# Side-chain swaps in a minibinder against a GCN5-related N-acetyltransferase

A tyrosine projects from a helix of the target, a GCN5-related N-acetyltransferase from Lachnoclostridium phytofermentans, and meets the first and third helices of a 64-residue minibinder. The site also includes a glutamine, an arginine on a strand, and loops rich in acidic residues.

Target sequence: MSLRGITESNYDAVISLKVKEDQRRFLVSNHYSLEQAKIHEDYMPMTIYEEEELVGFLMYCLHPDEYHYLIIRFMIDEKHQSKGLGAEAMKQLLQYMKEEKSQKMVYISFEPDNEQARRLYKRLGFQPVHSEWVEEEVLYRIRF

Starting binder sequence: MRKYSSREFYVVDRLVKRLFGAGFTTEEVKKILEILEERFKDNESFVEAIKKFIKILDELKKYE

Backbone model:
């Protein structure tokens, strides 16, 4: 498994990735996220590959504290779900954040009723934190 | 140098996410943001963030 960039050759494939129907209300489209990244240079989209197959998408940005990263998009294509790839991809992202980006901690946000996401992130070591500016999403953090 | 509106950008991003999750179309979300832009016209940071999101929505409409 590897994390890669967005390229002309994978752009349309990233836009075509889809989550399961019961997950759609928790996410914006990947197309929206890629347009967002064109306008904000501190938004970092990445692709998730299992060998040479595109299996997912993620994006991170600078947390409002201006020192640490916040993961704001994370999805695995529906054809590849329920195979542990979400956990594996997140572990690789966290290692990248720790080693290549020198982060001491990383934030993630998600919808409060997204129990699948909550269980995954808690299992990976994320813990809830208070956020005064966000009442309708939860904020979690992992410390290295 | 501090970047303007990282907090405000984050707030608007979450609003847009919720509106799409509730089933609003791109055009409906844009109209909501235009109303908010006028209502908060004296808050330069929110207006700047809203304008950036309207631009994003306009780009998405080209593919609809």
């Amino acid at each position: 498994m590897s994390l890669r960039g967005i390229t002309e050759s994978n752009y349309d494939a990233v836009i075509s990735l889809k989550v399961k129907e019961d997950q759609r209300r928790f996410l914006v489209s990947n197309h929206y996220s890629l347009e967002q990244a064109k306008i904000h240079e501190d938004y970092m989209p990445m692709t998730i590959y299992e060998e040479e197959e595109l299996v997912g998408f993620l994006m991170y940005c600078l947390h409002p504290d201006e020192y640490h990263y916040l993961i704001i998009r994370f999805m695995i294509d529906e054809k590849h779900q329920s195979k542990g790839l979400g956990a594996e991809a997140m572990k690789q992202l966290l290692q990248y954040m720790k080693e290549e980006k020198s982060q001491k901690m990383v934030y993630i946000s998600f919808e409060p009723d997204n129990e699948q996401a909550r269980r995954l992130y808690k299992r990976l070591g994320f813990q809830p934190v208070h956020s005064e500016w966000v009442e309708e999403e939860v904020l979690y953090r992992i410390r290295f | 140098m501090r970047k303007y509106s990282s907090r405000e950008f984050y707030v608007v991003d979450r609003l847009v996410k919720r509106l799409f999750g509730a089933g609003f179309t791109t055009e409906e979300v844009k109209k909501i943001l235009e109303i908010l832009e006028e209502r908060f016209k004296d808050n330069e940071s929110f207006v700047e963030a809203i304008k950036k999101f309207i631009k994003i929505l306009d780009e998405l409409k080209k593919y609809e």

All structures and effects on binding described here are computed predictions, not laboratory measurements. Each candidate applies its swaps to the running best, which at first is the starting binder.

## Candidate 1

The prediction for arginine 14 to glutamine gives its effect on binding as roughly null. On the binder's first helix, Arg14 forms a salt bridge with target Glu137, whereas glutamine only grazes target Glu135, Glu136 and Glu137. That bridge appears to contribute little. The starting binder remains the running best.

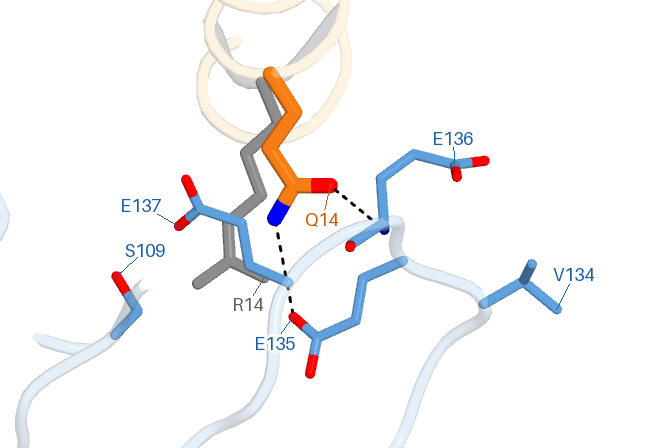
Arginine 14 to glutamine, with the old side chain in gray, the new one in orange, and target residues including Glu135, Glu136 and Glu137 in blue. In every panel, a dashed line is a polar contact in that particular model; the text follows the consensus of the predictions, so the two can differ.

## Candidate 2

It would seem that aspartate 13 to asparagine leaves predicted affinity lower. Binder Asp13, on the first helix, hydrogen-bonds to target Tyr32 and Gln36 and forms a salt bridge with target Arg73. The variant cannot be placed reliably on the target. Since asparagine keeps the size but drops the charge, the pairing with Arg73 probably matters. Aspartate stays.

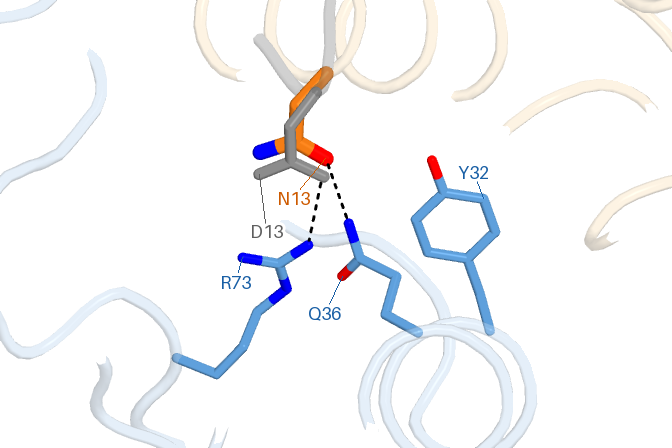
Aspartate 13 to asparagine, with target Tyr32, Gln36 and Arg73.

## Candidate 3

Against the target, glutamate 59 to valine makes for a better binder in the prediction. Glu59, on the binder's third helix, lies against target Glu35, bringing negative charges together. Valine keeps the contact without the charge, which plausibly relieves repulsion. This candidate becomes the running best.

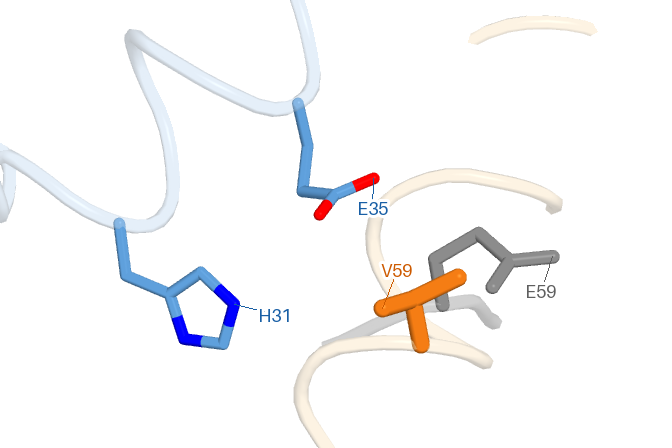
Glutamate 59 to valine, with target His31 and Glu35.

## Candidate 4

With phenylalanine 20 to histidine, the modelled association seems to deteriorate. Phe20, on the binder's first helix, rests against target Tyr32, while histidine finds no lasting partner. Binder Phe9 gains contact with target Ile39, but this apparently does not make up for losing the larger, less polar ring. The swap is dropped.

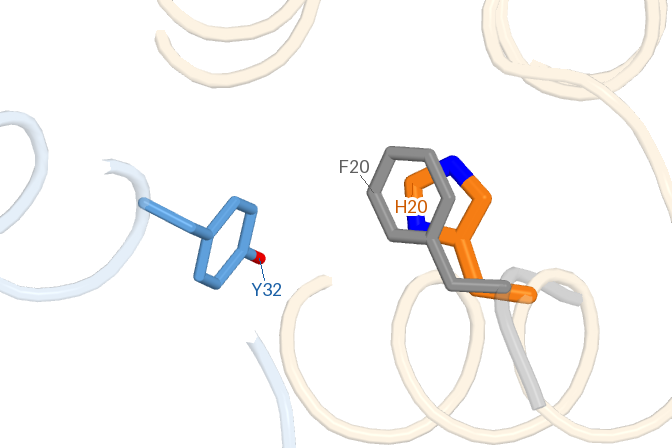
Phenylalanine 20 to histidine, with target Tyr32.

## Candidate 5

The binder is altered by aspartate 13 to methionine and arginine 18 to lysine. Its predicted grip is thereby greatly loosened, and no dependable bound arrangement emerges. Methionine cannot reproduce the polar bonds of binder Asp13, and lysine may alter the salt bridge from binder Arg18, also on the first helix, to target Glu136. Candidate 2 makes position 13 the likelier cause, though the effects are not separated. Neither swap is kept.

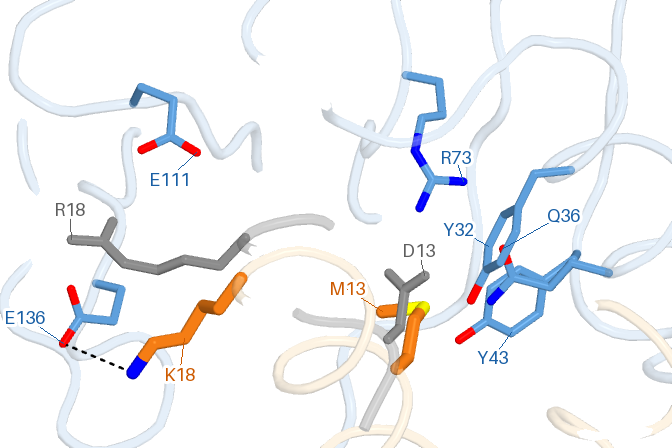
Aspartate 13 to methionine and arginine 18 to lysine, with target Tyr32, Gln36, Arg73 and Glu136.

## Candidate 6

This variant carries lysine 3 to arginine, arginine 14 to tyrosine and arginine 18 to tryptophan; computed affinity is decreased relative to the running best. Beforehand, binder loop residue Lys3 brushes target Asp42, binder Arg14 lies against target Glu135, and binder Arg18 pairs with target Glu136. The variant's placement is uncertain. Bulky neutral rings may suit this acidic loop less well than arginines do, but no single swap can be blamed. All are discarded.

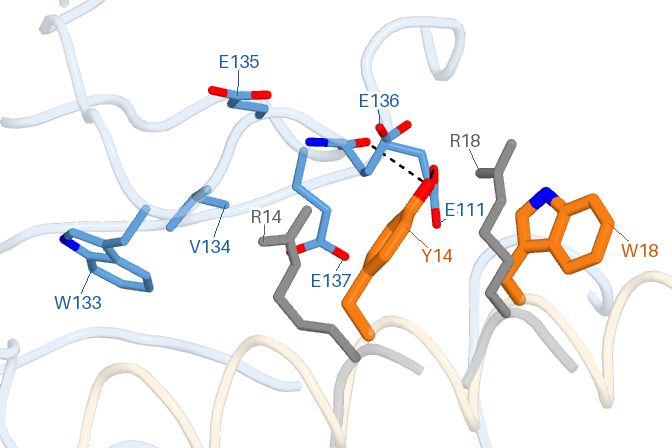
Arginine 14 to tyrosine and arginine 18 to tryptophan, with target Trp133, Glu135, Glu136 and Glu137.

## Candidate 7

The prediction for serine 6 to aspartate gives its effect on binding as strongly favorable. Ser6, early in the binder's first helix, has no consistent target contact. Aspartate hydrogen-bonds to target His40, and binder Phe9 settles against target Ile39. The new bond may anchor this end of the helix, although the carboxylate also sits near the like charge of target Asp42, so the contacts only partly explain so large a gain. Asp6 joins the running best.

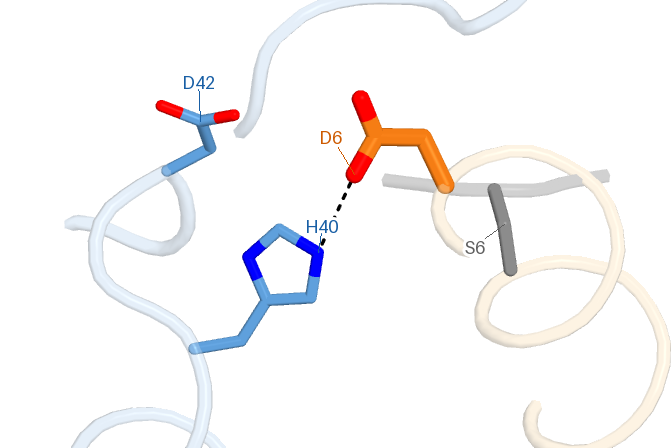
Serine 6 to aspartate, with target His40 and Asp42.

## Candidate 8

It would seem that phenylalanine 9 to serine with lysine 17 to glutamate leaves predicted affinity much lower. Both sit on the binder's first helix. Phe9 nestles among target Gln36, Ile39, His40 and Tyr43, while serine scarcely reaches His40. Lys17 forms a salt bridge with target Glu137; glutamate pairs with target Arg73 instead, but approaches the negative target Glu111.

The binder also loses its Asp6 bond to target His40 and its Arg14 bridge to target Glu137. Lost packing and reversed charge could both contribute, and neither swap is retained.

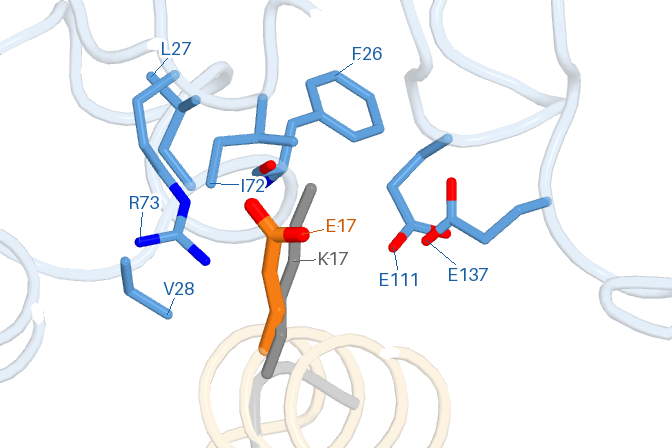
Lysine 17 to glutamate, with target Val28, Arg73, Glu111 and Glu137.

## Candidate 9

Against the target, leucine 60 to lysine is predicted to make for a far worse binder. Leu60, on the binder's third helix, sits against the rings of target His31 and Tyr32. The variant has no trustworthy pose, but a likely cost is placing a charge where a nonpolar side chain covers those rings. Leucine stays.

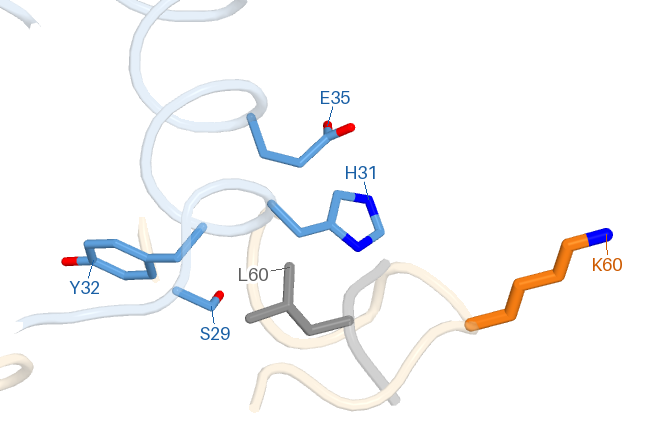
Leucine 60 to lysine, with the variant laid onto the earlier design's pose beside target Ser29, His31, Tyr32 and Glu35.

## Candidate 10

With arginine 2 to glycine, phenylalanine 53 to arginine and isoleucine 56 to phenylalanine, the modelled association seems to deteriorate sharply. Binder loop residue Arg2 hydrogen-bonds to the backbone of target Pro64. On the binder's third helix, Phe53 touches target Tyr32, and Ile56 fits among target Tyr32, Glu35, Gln36 and Ile39. The new contacts cannot be read with confidence. A lost bond, a buried charge and crowding are all possible causes. The running best stands.

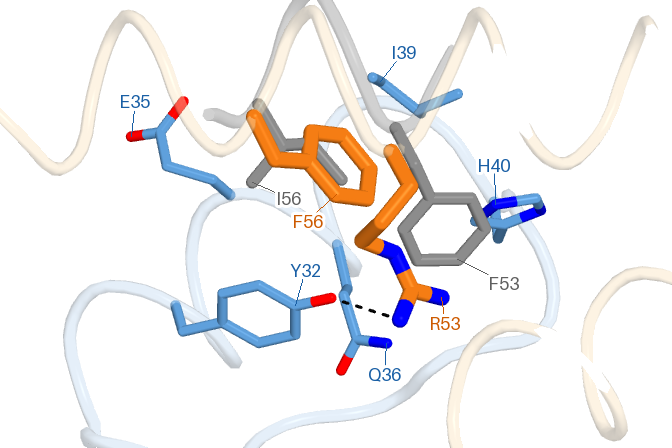
Isoleucine 56 to phenylalanine and phenylalanine 53 to arginine, with target Tyr32, Glu35, Gln36 and Ile39.

## Candidate 11

The binder is altered by arginine 2 to isoleucine, valine 59 to arginine and leucine 60 to tyrosine. Its computed grip is thereby much loosened. Binder Ile2 gives up the bond to target Pro64 and only skims target Tyr67. Binder Arg59 forms a salt bridge with target Glu35 but nears the positive target Lys38. Binder Tyr60 keeps leucine's contacts and adds a hydrogen bond to target Ser29.

Elsewhere, hydrogen bonds from binder Asp6 to target His40 and from binder Asp13 to target Tyr32 disappear. The local gains may come at the expense of the first helix's fit. None of the swaps is kept.

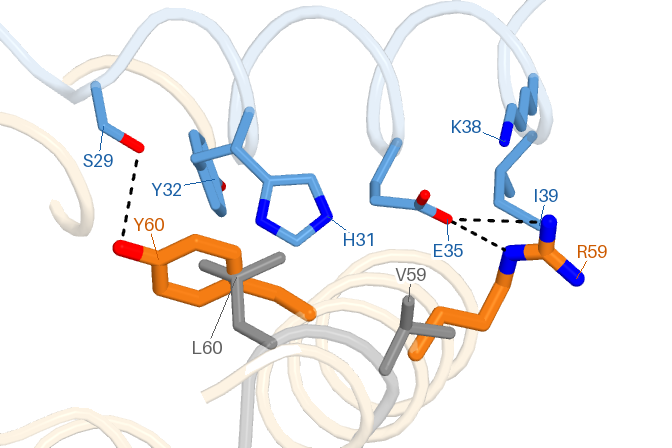
Leucine 60 to tyrosine and valine 59 to arginine, with target Ser29, His31, Tyr32, Glu35 and Lys38.

## Candidate 12

The prediction for glutamate 48 to asparagine with lysine 52 to alanine gives their effect on binding as favorable. On the binder's third helix, position 48 has no stable target contact before or after, and Ala52 barely reaches target Ile39, where lysine rests in the preceding design. Binder Arg2 gains contact with target His40 and a salt bridge with target Glu41. The contacts at the swapped positions do not explain the gain, which may be indirect. Both swaps carry forward.

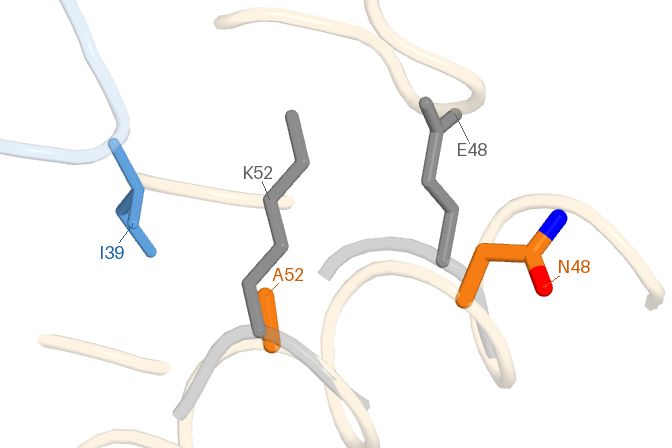
Lysine 52 to alanine and glutamate 48 to asparagine, with target Ile39.

## Candidate 13

It would seem that phenylalanine 9 to leucine with aspartate 13 to threonine leaves predicted affinity far lower. No reliable complex is obtained. Leucine may fill the space beside target His40 and Tyr43 less well than a ring, and threonine has no charge to offer target Arg73. Either could be responsible, and both are dropped.

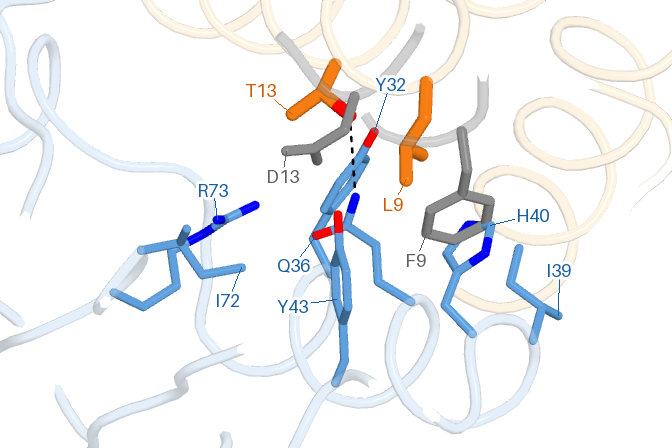
Phenylalanine 9 to leucine and aspartate 13 to threonine, with target Tyr32, Gln36, His40, Tyr43 and Arg73.

## Candidate 14

Against the target, leucine 15 to isoleucine, phenylalanine 53 to tyrosine and aspartate 58 to glutamate make for a better predicted binder. Binder positions 15 and 58 hold no steady target contact in either form. Binder Tyr53 keeps the ring against target Tyr32 and adds packing and a hydrogen bond with target Gln36. Binder Tyr10 and Arg14 now touch target Ile72, and binder Lys17 bonds to the backbone of target Phe26. The added hydroxyl is a plausible contributor but is not tested alone. All three swaps enter the running best.

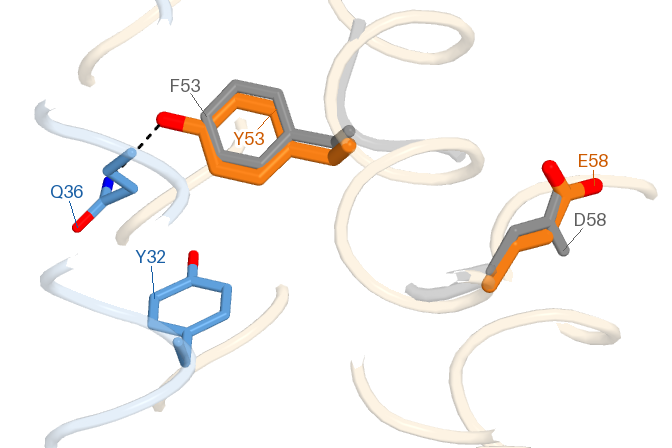
Phenylalanine 53 to tyrosine and aspartate 58 to glutamate, with target Tyr32 and Gln36.

## Candidate 15

With aspartate 13 to glutamate, arginine 18 to lysine and leucine 60 to histidine, the modelled association seems to deteriorate severely. The binder's position is unresolved. Glutamate keeps the charge but may be too long for the bonds to target Tyr32, Gln36 and Arg73. Lysine may pair differently with target Glu136, and histidine brings polarity to leucine's place beside target His31. Their shares are unknown, and all are set aside.

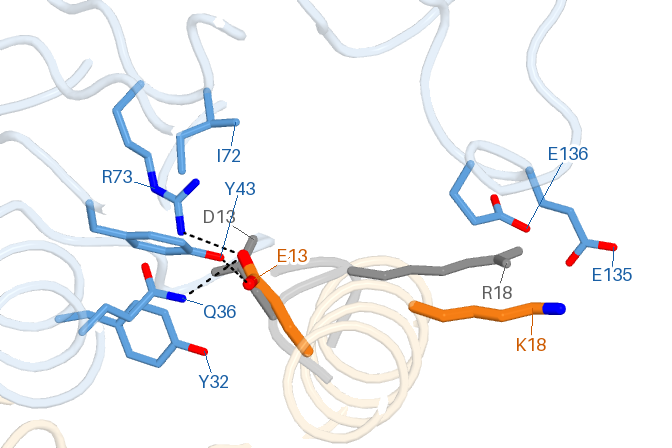
Aspartate 13 to glutamate and arginine 18 to lysine, with target Tyr32, Gln36, Arg73 and Glu136.

## Candidate 16

The binder is altered by aspartate 6 to serine and aspartate 13 to glutamine. Its predicted grip is thereby greatly loosened. Binder Gln13 only brushes target Tyr32, Gln36, Tyr43 and Arg73, without aspartate's hydrogen bonds or salt bridge. Binder Ser6 here bonds to target His40 and Asp42, which points toward position 13 as the cause. However, the serine also reverses the large gain of candidate 7, so both swaps may count. Neither is kept.

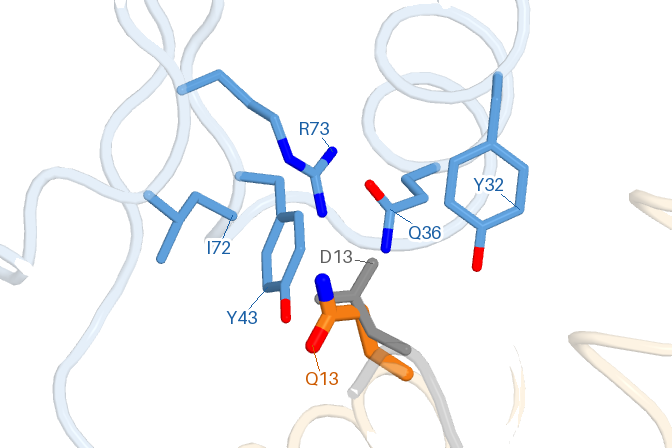
Aspartate 13 to glutamine, with target Tyr32, Gln36, Tyr43 and Arg73.

## The resulting design

Candidate 14 is the overall best, with a confidently modelled interface and far better predicted binding than the start. It carries serine 6 to aspartate, leucine 15 to isoleucine, glutamate 48 to asparagine, lysine 52 to alanine, phenylalanine 53 to tyrosine, aspartate 58 to glutamate and glutamate 59 to valine.

Final binder sequence: MRKYSDREFYVVDRIVKRLFGAGFTTEEVKKILEILEERFKDNESFVNAIKAYIKILEVLKKYE

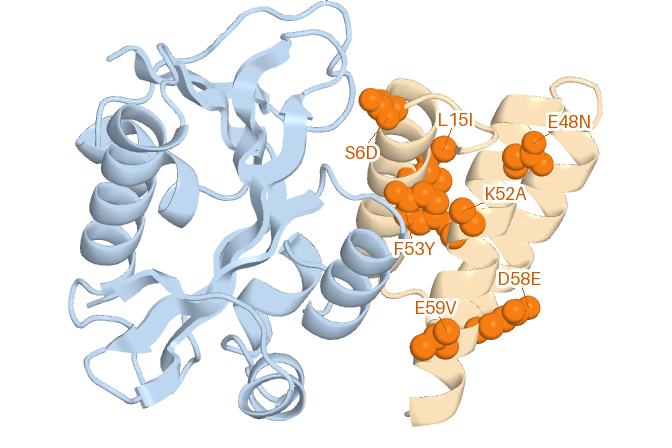
The whole final complex, with the target in pale blue, the binder in pale orange, and side chains that differ from the start as orange spheres.

## What this target wants from a binder

On the binder's first helix, the predictions favor aspartate at 13, facing target Tyr32, Gln36 and Arg73. Every candidate replacing it fares worse, though only asparagine is tested alone. They also favor aspartate at 6 beside target His40, and phenylalanine over histidine at 20, although Phe20 is not among the final contacts. Combined swaps give weaker support to an aromatic ring at 9 and to lysine at 17 and arginine at 18 facing the target's acidic loops. Position 14 tolerates glutamine in the starting binder.

On the third helix, the predictions favor largely nonpolar side chains along the target helix bearing Tyr32: leucine at 60, valine at 59 and, on evidence from combinations, isoleucine at 56 and tyrosine at 53.

They disfavor removing the charge at binder position 13, placing an acid at 59 opposite target Glu35, and putting lysine at 60. They also weigh against swaps that add local bonds while the first helix loses its own.